Side-chain changes in a minibinder against an archaeal DUF296 protein

The binder covers one helix of the target and the loops around it, a surface rich in acidic and amide side chains. The target is a DUF296 domain-containing protein from a Euryarchaeota archaeon, and the sequence shown may be a single domain of it. The binder has 92 residues and meets this surface with its first two helices. All complexes described here are computed models, and the binding outcomes are predictions drawn from them, with nothing measured.

Target sequence: MESAREGCHIILKLGDGEDVFNSLEIILEQYRLKGALVLSGIGMLRDFEIGYFDGKKYQNEAHEEPHELVSLHGSISTEGGLVIHLHAALAGKDHSLIGGHLHKATACIVNEIVLSAVEETRMERAPDPSTGLKLLHLGD

Starting binder: GEAFERLSSFLRKIFRELFALAKNEKERNALAKLRVKSHALMQSMSDEQLEKAYEKLSSLDFSDLKEKFKKKGGKLDKIYDILKKVKKEANQ

The two are predicted to dock like this:
Amino acid sequence: MESAREGCHIILKLGDGEDVFNSLEIILEQYRLKGALVLSGIGMLRDFEIGYFDGKKYQNEAHEEPHELVSLHGSISTEGGLVIHLHAALAGKDHSLIGGHLHKATACIVNEIVLSAVEETRMERAPDPSTGLKLLHLGD
Amino acid sequence: GEAFERLSSFLRKIFRELFALAKNEKERNALAKLRVKSHALMQSMSDEQLEKAYEKLSSLDFSDLKEKFKKKGGKLDKIYDILKKVKKEANQ
Repeated sequence: MESAREGCHIILKLGDGEDVFNSLEIILEQYRLKGALVLSGIGMLRDFEIGYFDGKKYQNEAHEEPHELVSLHGSISTEGGLVIHLHAALAGKDHSLIGGHLHKATACIVNEIVLSAVEETRMERAPDPSTGLKLLHLGD
Repeated sequence: GEAFERLSSFLRKIFRELFALAKNEKERNALAKLRVKSHALMQSMSDEQLEKAYEKLSSLDFSDLKEKFKKKGGKLDKIYDILKKVKKEANQ
């Protein structure tokens, strides 16, 4: 893993075999971030899991095979507990697109990720009584 | 599994304490690289290896470990070296 900070932007390079979620958690500690936006992510993923929330629980789909990471977006918050909330779009070798809520992923070959630090707005996550999901709350 | 999560949770707590002790960006970067390497190695370990690694790491004197981290300018290879040793011993 390599990273650099330029203003509010953190440029992150993940190497082959590095865990995406674990690496993002480490970046929060390295740069002392209370929150961040994931503005972009490209590269390849393997050993990833995507979900669809059906109103009660996630319907999950696991993929071992490498896919092109076409889009990675989300938010990272620390108040109320660490939540790394990511959605991804992924292309298979036939170029068909799949995607959803990303639960886990391993960087394949390389990932390039851009974060934006959120330093003034408070981002907090708390369980929603009706869904059980940790929903985002905004403050100052 | 359970063995992975237990070791991962233990190391997360330890690294959080080490990050709090880091004095500058260079030391934080060294810790980040060490934690990434350690996690990647753990993903290649069996449950038996992970349990053995947990036993060895949990038996360390972490007050001494933190003191050595401060003295060596944030350099600390002990955690990774234990993981590597346990991984190699898995040929038994």

(1) The first mutant changes E to D at position 51, in the binder's third helix, where the glutamate makes no lasting contact with the target. Predicted affinity stays about level with that of the starting design. The aspartate does not engage the target either, so shortening this acidic side chain probably goes unnoticed at the interface. The change is not kept.

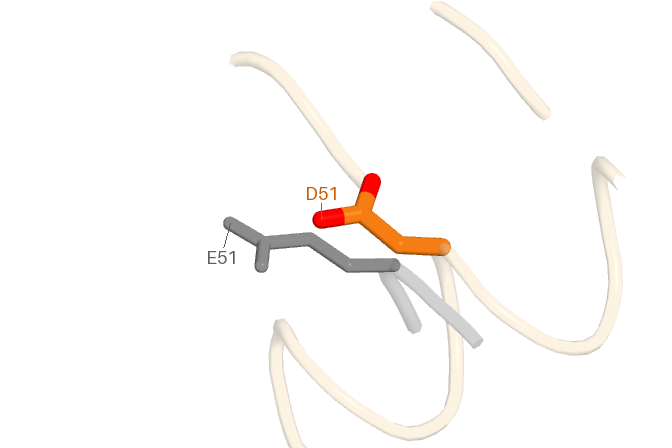
E to D at binder position 51, with no target residue near enough to draw; close-ups show the old side chain in gray, the new one in orange and target residues in blue. Here and below, any dashes link polar atoms that lie close in one sampled model; the description keeps to bonds found in a majority of the models.

(2) Three changes come together: R to N at position 12, F to Y at position 19 and K to L at position 33. In the first helix, R12 forms a salt bridge with target E25 and F19 rests against target E29; in the second, K33 grazes target M1. Carrying these changes, the binder is predicted to be impaired in binding, and it cannot be placed reliably on the target. Loss of the salt bridge may contribute, but the effects cannot be separated, and all three changes are dropped.

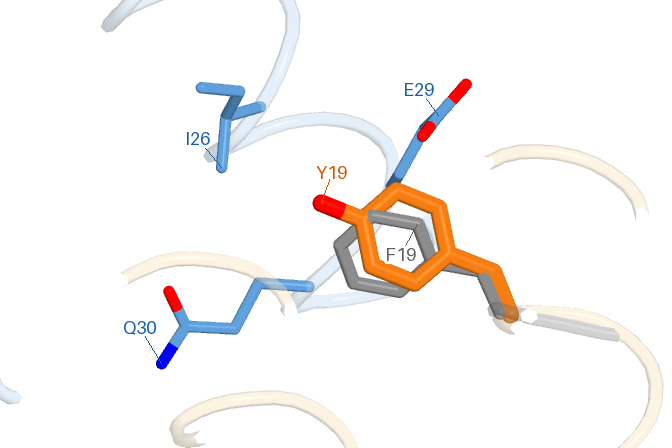
F to Y at binder position 19, with the mutant laid onto the earlier design's pose, beside target I26, E29 and Q30.

(3) This mutant changes A to G at position 32, in the second helix, where the alanine methyl group lies against target Q30. Judged against the starting design, its modeled hold on the target is looser, and its position is uncertain. Glycine removes that small contact and tends to destabilize helices, either of which could explain the result. A32 stays.

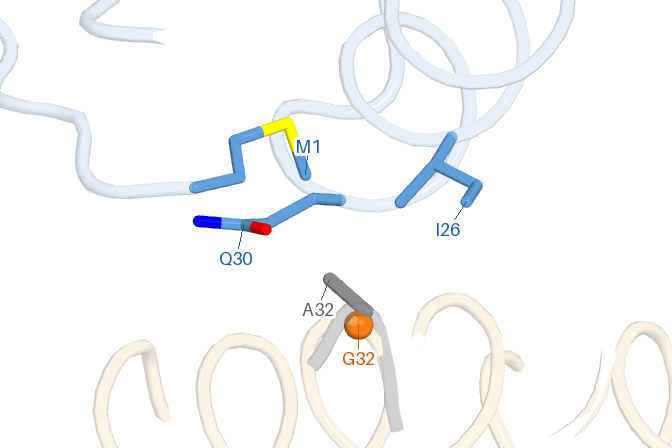
A to G at binder position 32, with target M1, I26 and Q30.

(4) The change is F to R at position 19, replacing the ring that rests against target E29. The mutant shows poorer predicted binding and has no well-defined arrangement on the target. Although arginine could in principle pair with the glutamate, the site seems to prefer a flat, nonpolar ring lying along the carbon portion of that side chain. F19 is retained.

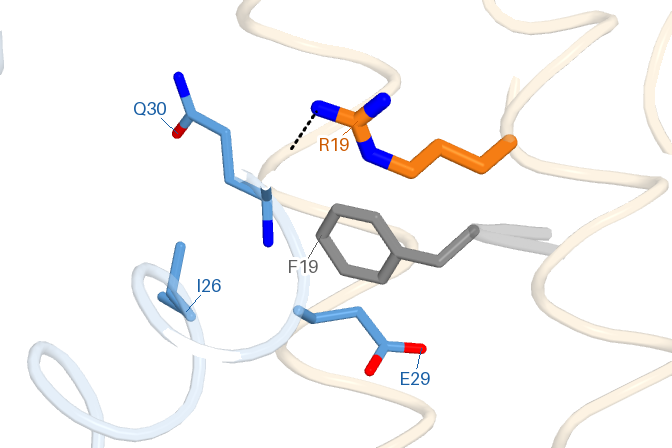
F to R at binder position 19, with target I26, E29 and Q30.

(5) This mutant combines R to Y at position 12, E to K at position 25 and R to E at position 35. Binder R12 pairs with target E25, while binder E25, in the second helix, only brushes target Y31. Binder R35, in the same helix, forms salt bridges with target E25 and E29 and touches target I26. Compared with the starting design, binding is predicted to be worse, and no dependable placement emerges. Removing two positive charges that face glutamates and adding a negative one is plausibly unfavorable, though no single change can be blamed. None is kept.

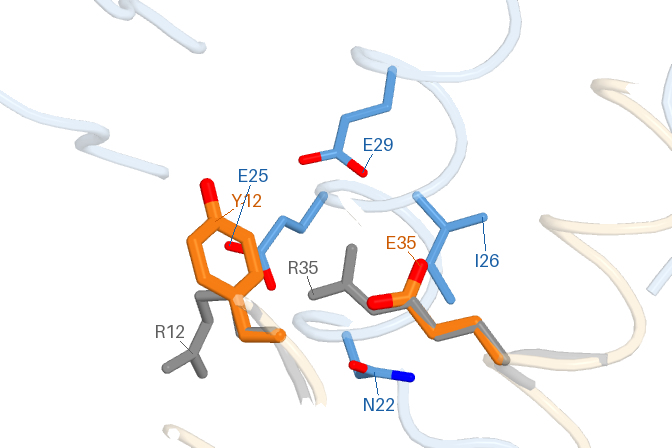
R to E at binder position 35 and R to Y at position 12, laid onto the earlier design's pose, with target N22, E25, I26 and E29.

(6) The change is R to Q at position 12, the residue that lies against target E25 and forms a salt bridge with it. The computed affinity comes out behind that of the starting design, with the binding geometry unresolved. Glutamine is polar and fairly long but neutral, which suggests that the positive charge matters here. The change is discarded.

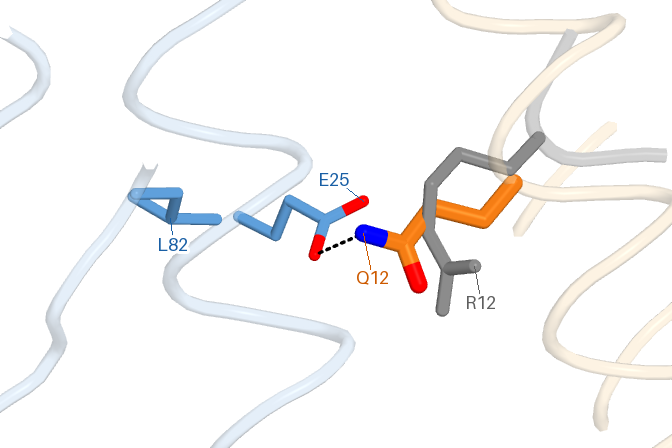
R to Q at binder position 12, with target E25 and L82.

(7) Next is A to I at position 32, the binder's small contact with target Q30. Predicted affinity falls relative to the starting design, and the model gives no trustworthy complex. A branched side chain may be too bulky for the gap. Since glycine also fares worse, the position appears to suit about one methyl group, and alanine remains.

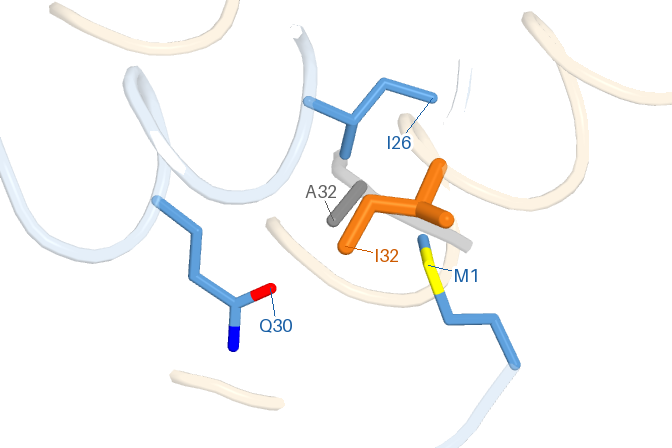
A to I at binder position 32, with target M1, I26 and Q30.

(8) This mutant changes R to M at position 35, where the arginine bridges target E25 and E29 and touches target I26. Carrying methionine, the binder is expected to bind less well than the starting design, and its placement is unreliable. One reading is that methionine keeps much of the arginine's bulk in a polar neighborhood without the charge that compensates for it. It is not adopted.

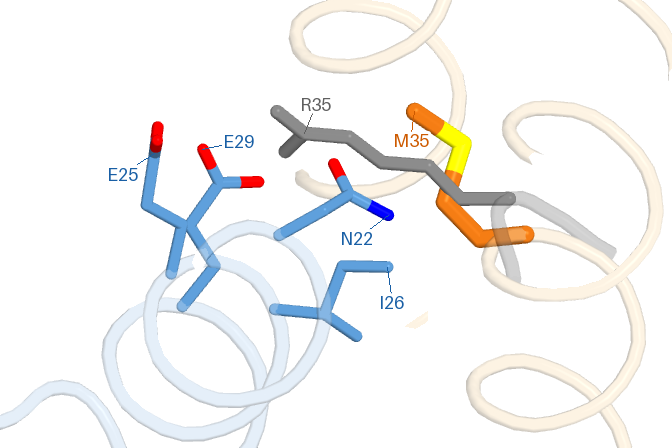
R to M at binder position 35, with target N22, E25, I26 and E29.

(9) The same arginine, with its two salt bridges and its contact with target I26, is now changed from R to A at position 35. Judged against the starting design, the predicted hold on the target is firmer. Alanine keeps only the contact with I26. Elsewhere, binder R28 loses its hydrogen bond to the backbone of target Q30, and binder A32 loses contact with Q30. These losses do not explain the gain; possibly a small, helix-favoring residue lets the second helix sit more comfortably than a long one does. This mutant becomes the best design so far.

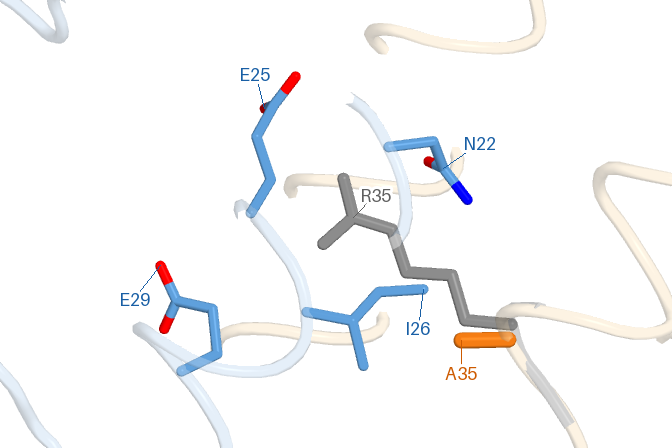
R to A at binder position 35, with target N22, E25, I26 and E29.

(10) On the A35 background, the change is A to K at position 22, a binder loop residue that only skims target R32. The mutant shows poorer binding in the prediction. The lysine finds no steady partner. Binder E25 gains contacts with target A4 and the backbone of target R5, and binder R16 replaces binder R28 as the positive charge close to target R32. Extra positive charge near that arginine may be unwelcome, but the contacts give no clear cause. A22 stays.

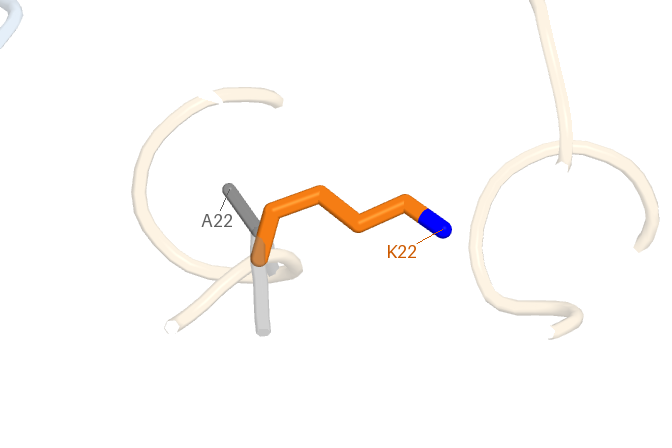
A to K at binder position 22, with the old binder laid onto the new pose and no target residue near enough to draw.

(11) This mutant changes A to G at position 35, removing the methyl group that touches target I26. Assessed against the best design so far, its binding is predicted to be far worse, and it has no reliable position on the target. Smallness alone is apparently insufficient: alanine probably supplies both a nonpolar contact and helix stability that glycine lacks. A35 is retained.

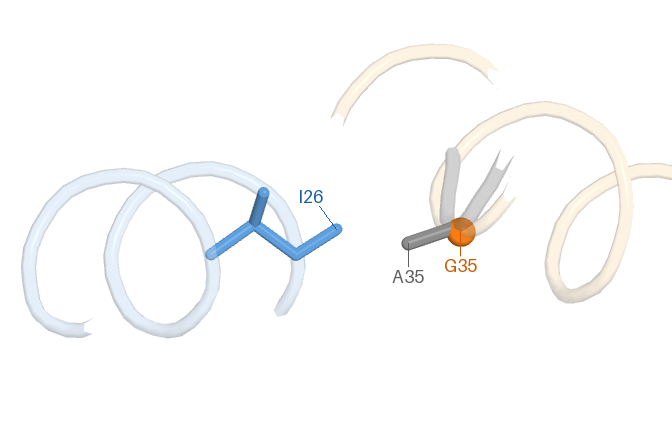
A to G at binder position 35, laid onto the earlier design's pose, with target I26.

(12) The change is H to Y at position 39, in the second helix, where histidine lies against target D19 and N22 and hydrogen-bonds to N22. The modeled affinity comes out about even with that of the best design so far. Tyrosine contacts target I26 instead. Binder R16 switches its salt bridge from target E29 to E25, binder R28 gains contacts with target R32 and the Q30 backbone, and binder F19 loses Q30. The gains and losses seem to offset one another, and H39 is kept.

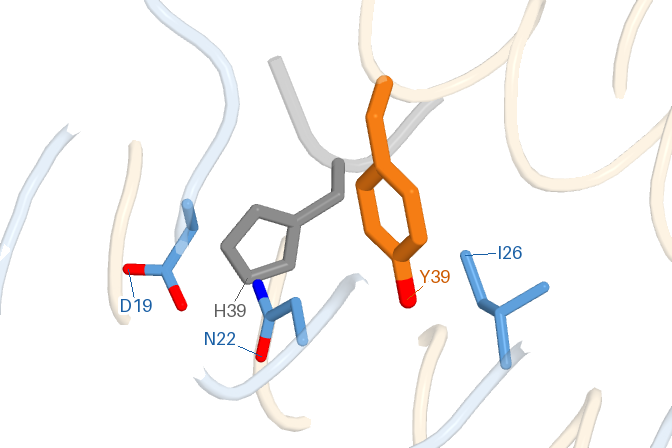
H to Y at binder position 39, with target D19, N22 and I26.

(13) Three changes are made: F to I at position 19, A to F at position 20 and R to K at position 28. Binder F19 now covers target I26, E29 and Q30, and its neighbor A20 grazes target R32. Binder R28, in the second helix, rests on target Q30, close to the like charge of R32. Predicted affinity falls steeply relative to the best design so far, with no convincing complex. Losing the F19 ring is a plausible cause, but the added bulk at 20 or the lysine at 28 could also contribute. All are discarded.

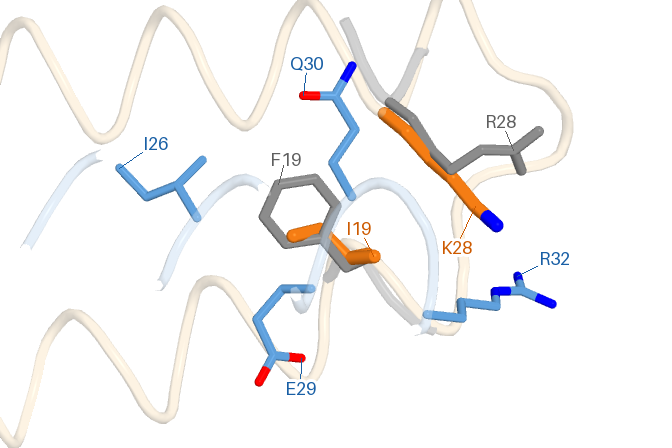
F to I at binder position 19 and R to K at position 28, laid onto the earlier design's pose, with target I26, E29, Q30 and R32.

(14) This mutant changes V to R at position 36, in the second helix, where valine sits among target M1, E18 and I26. Carrying arginine, the binder is predicted to be severely impaired in binding, and its orientation is left undetermined. Despite the nearby glutamate, the site is probably too confined for so long a side chain. The change is dropped.

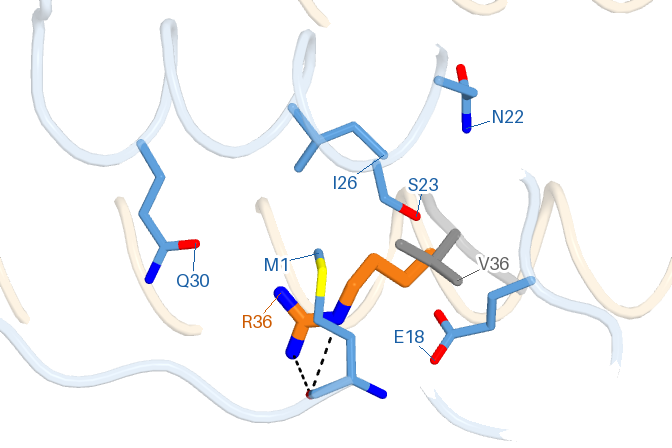
V to R at binder position 36, with target M1, E18, N22, S23, I26 and Q30.

(15) The change is V to S at position 36, again replacing the valine that touches target M1, E18 and I26. Against the best design so far, the computed hold on the target is firmer. Serine stays in contact with M1, gives up I26 and hydrogen-bonds to E18. Binder N29 gains a hydrogen bond to the backbone of target S3, binder A32 reaches M1, and binder R28 is no longer close to target R32. A small hydroxyl side chain likely suits this tight, partly polar site. S36 is carried forward with A35.

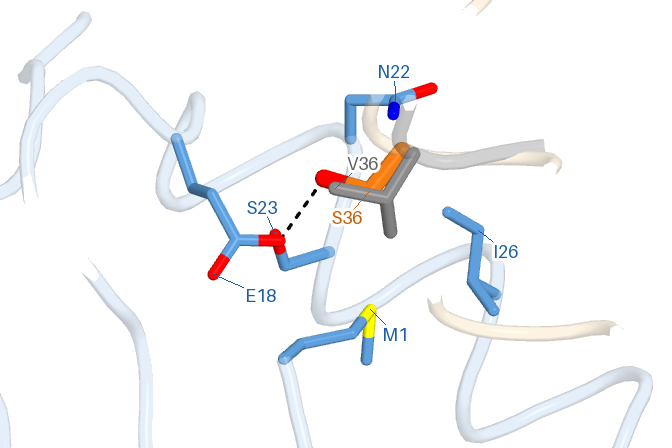
V to S at binder position 36, with target M1, E18, N22, S23 and I26.

(16) Here F to Y at position 19 is made alone, on the ring that covers target I26, E29 and Q30. The mutant shows much poorer predicted binding and cannot be positioned with confidence. Only a hydroxyl group is added, which suggests that the ring's tip has no room or no partner for it. The result also makes this change a credible contributor in mutant 2. F19 stays.

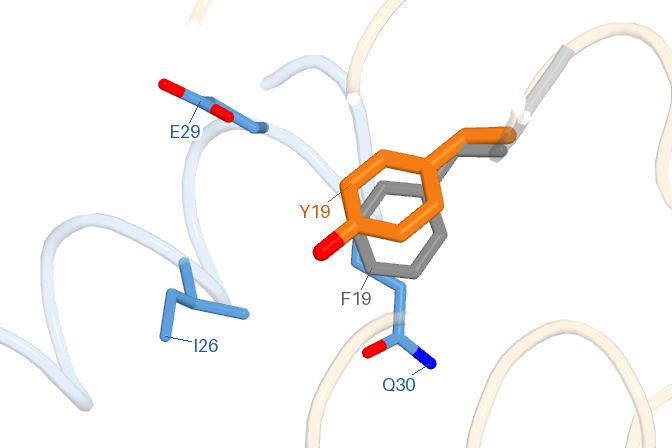
F to Y at binder position 19, with target I26, E29 and Q30.

(17) This mutant changes Q to Y at position 43, in the second helix, where glutamine hydrogen-bonds to target D19. Compared with the best design so far, its binding is predicted to be far worse. Tyrosine lies against target G17 and D19 without that bond, and the binder shifts. Binder A22 and R28 gain hydrogen bonds to target R32 and Q30, respectively, but R28 again nears the like charge of R32. The links from binder R16, N29 and A32 to target E29, the S3 backbone and M1, respectively, are lost. The bulky ring may push the binder out of register, and Q43 is retained.

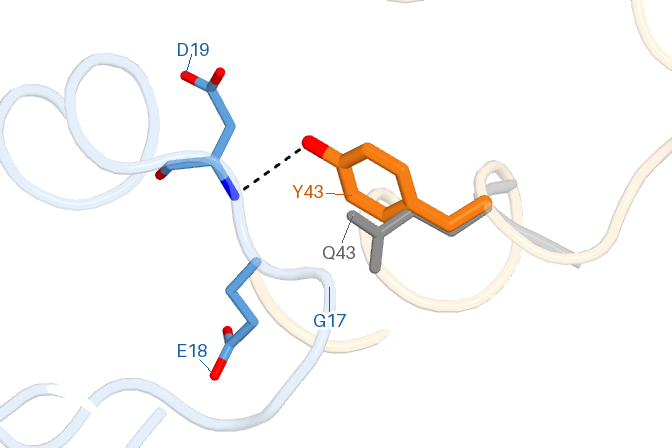
Q to Y at binder position 43, with the old binder laid onto the new pose, beside target G17, E18 and D19.

(18) The change is R to K at position 12, where arginine pairs with target E25 and also touches target E29. The predicted affinity comes out ahead of that of the best design so far. Lysine keeps the salt bridge and drops the E29 contact. Together with the glutamine mutant, this points to charge as the requirement, although the contacts do not show why lysine is preferred. K12 is carried forward with A35 and S36.

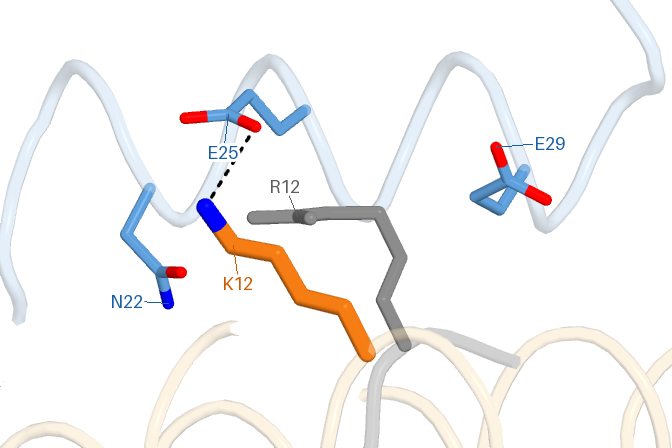
R to K at binder position 12, with target N22, E25 and E29.

(19) This mutant combines I to E at position 14, N to A at position 29 and A to K at position 40. Binder I14, in the first helix, has no lasting target contact. In the second helix, N29 hydrogen-bonds to target S3 and Q30, and A40 just reaches target G17. Predicted affinity rises relative to the best design so far. E14 also makes no steady contact, A29 only brushes Q30, and K40 lies along G17 and hydrogen-bonds to the backbone of target D16. Binder R28 regains its bond to the Q30 backbone and rests against target R32 despite their like charges, while binder F19, A32 and H39 lose contact with target I26, M1 and D19, respectively. Lysine is a reasonable match for this acidic loop, but no change is isolated, so the gain belongs to the set. All three are kept.

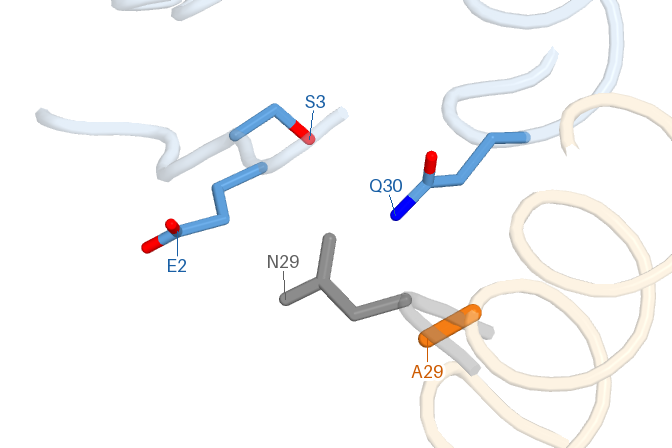
N to A at binder position 29, with target E2, S3 and Q30.

The best design overall is mutant 19, which differs from the start by K12, E14, A29, A35, S36 and K40. It is predicted to bind far better than the starting design, and its interface is modeled with confidence.

Final binder: GEAFERLSSFLKKEFRELFALAKNEKERAALAKLASKSHKLMQSMSDEQLEKAYEKLSSLDFSDLKEKFKKKGGKLDKIYDILKKVKKEANQ

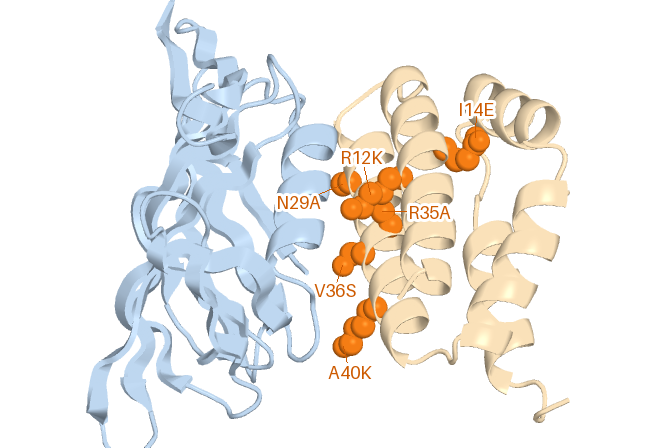
The whole final complex, with the target in pale blue, the binder in pale orange and side chains that differ from the start as orange spheres.

For this target, the predictions favor a binder whose first helix offers a positive charge at position 12, preferably lysine, to target E25, and a phenylalanine at position 19 to cover target E29 and Q30. Along the second helix they favor small side chains: alanine at 32 against target Q30, alanine at 35 against target I26, and serine at 36 to touch target M1 and hydrogen-bond to target E18. Binder R28, H39 and K40 complete the interface at target Q30 and R32, N22, and D16 and G17, respectively. Tyrosine is tolerated at 39, and the individual value of R28 and K40 is untested.

The predictions disfavor a neutral glutamine at 12, tyrosine or arginine at 19, lysine at 22, tyrosine at 43, glycine at 32 or 35, and bulky side chains at 32, 35 or 36. Although the target surface is acidic, they do not reward positive charge everywhere: in the middle of the second helix, a close fit appears to count for more than additional salt bridges.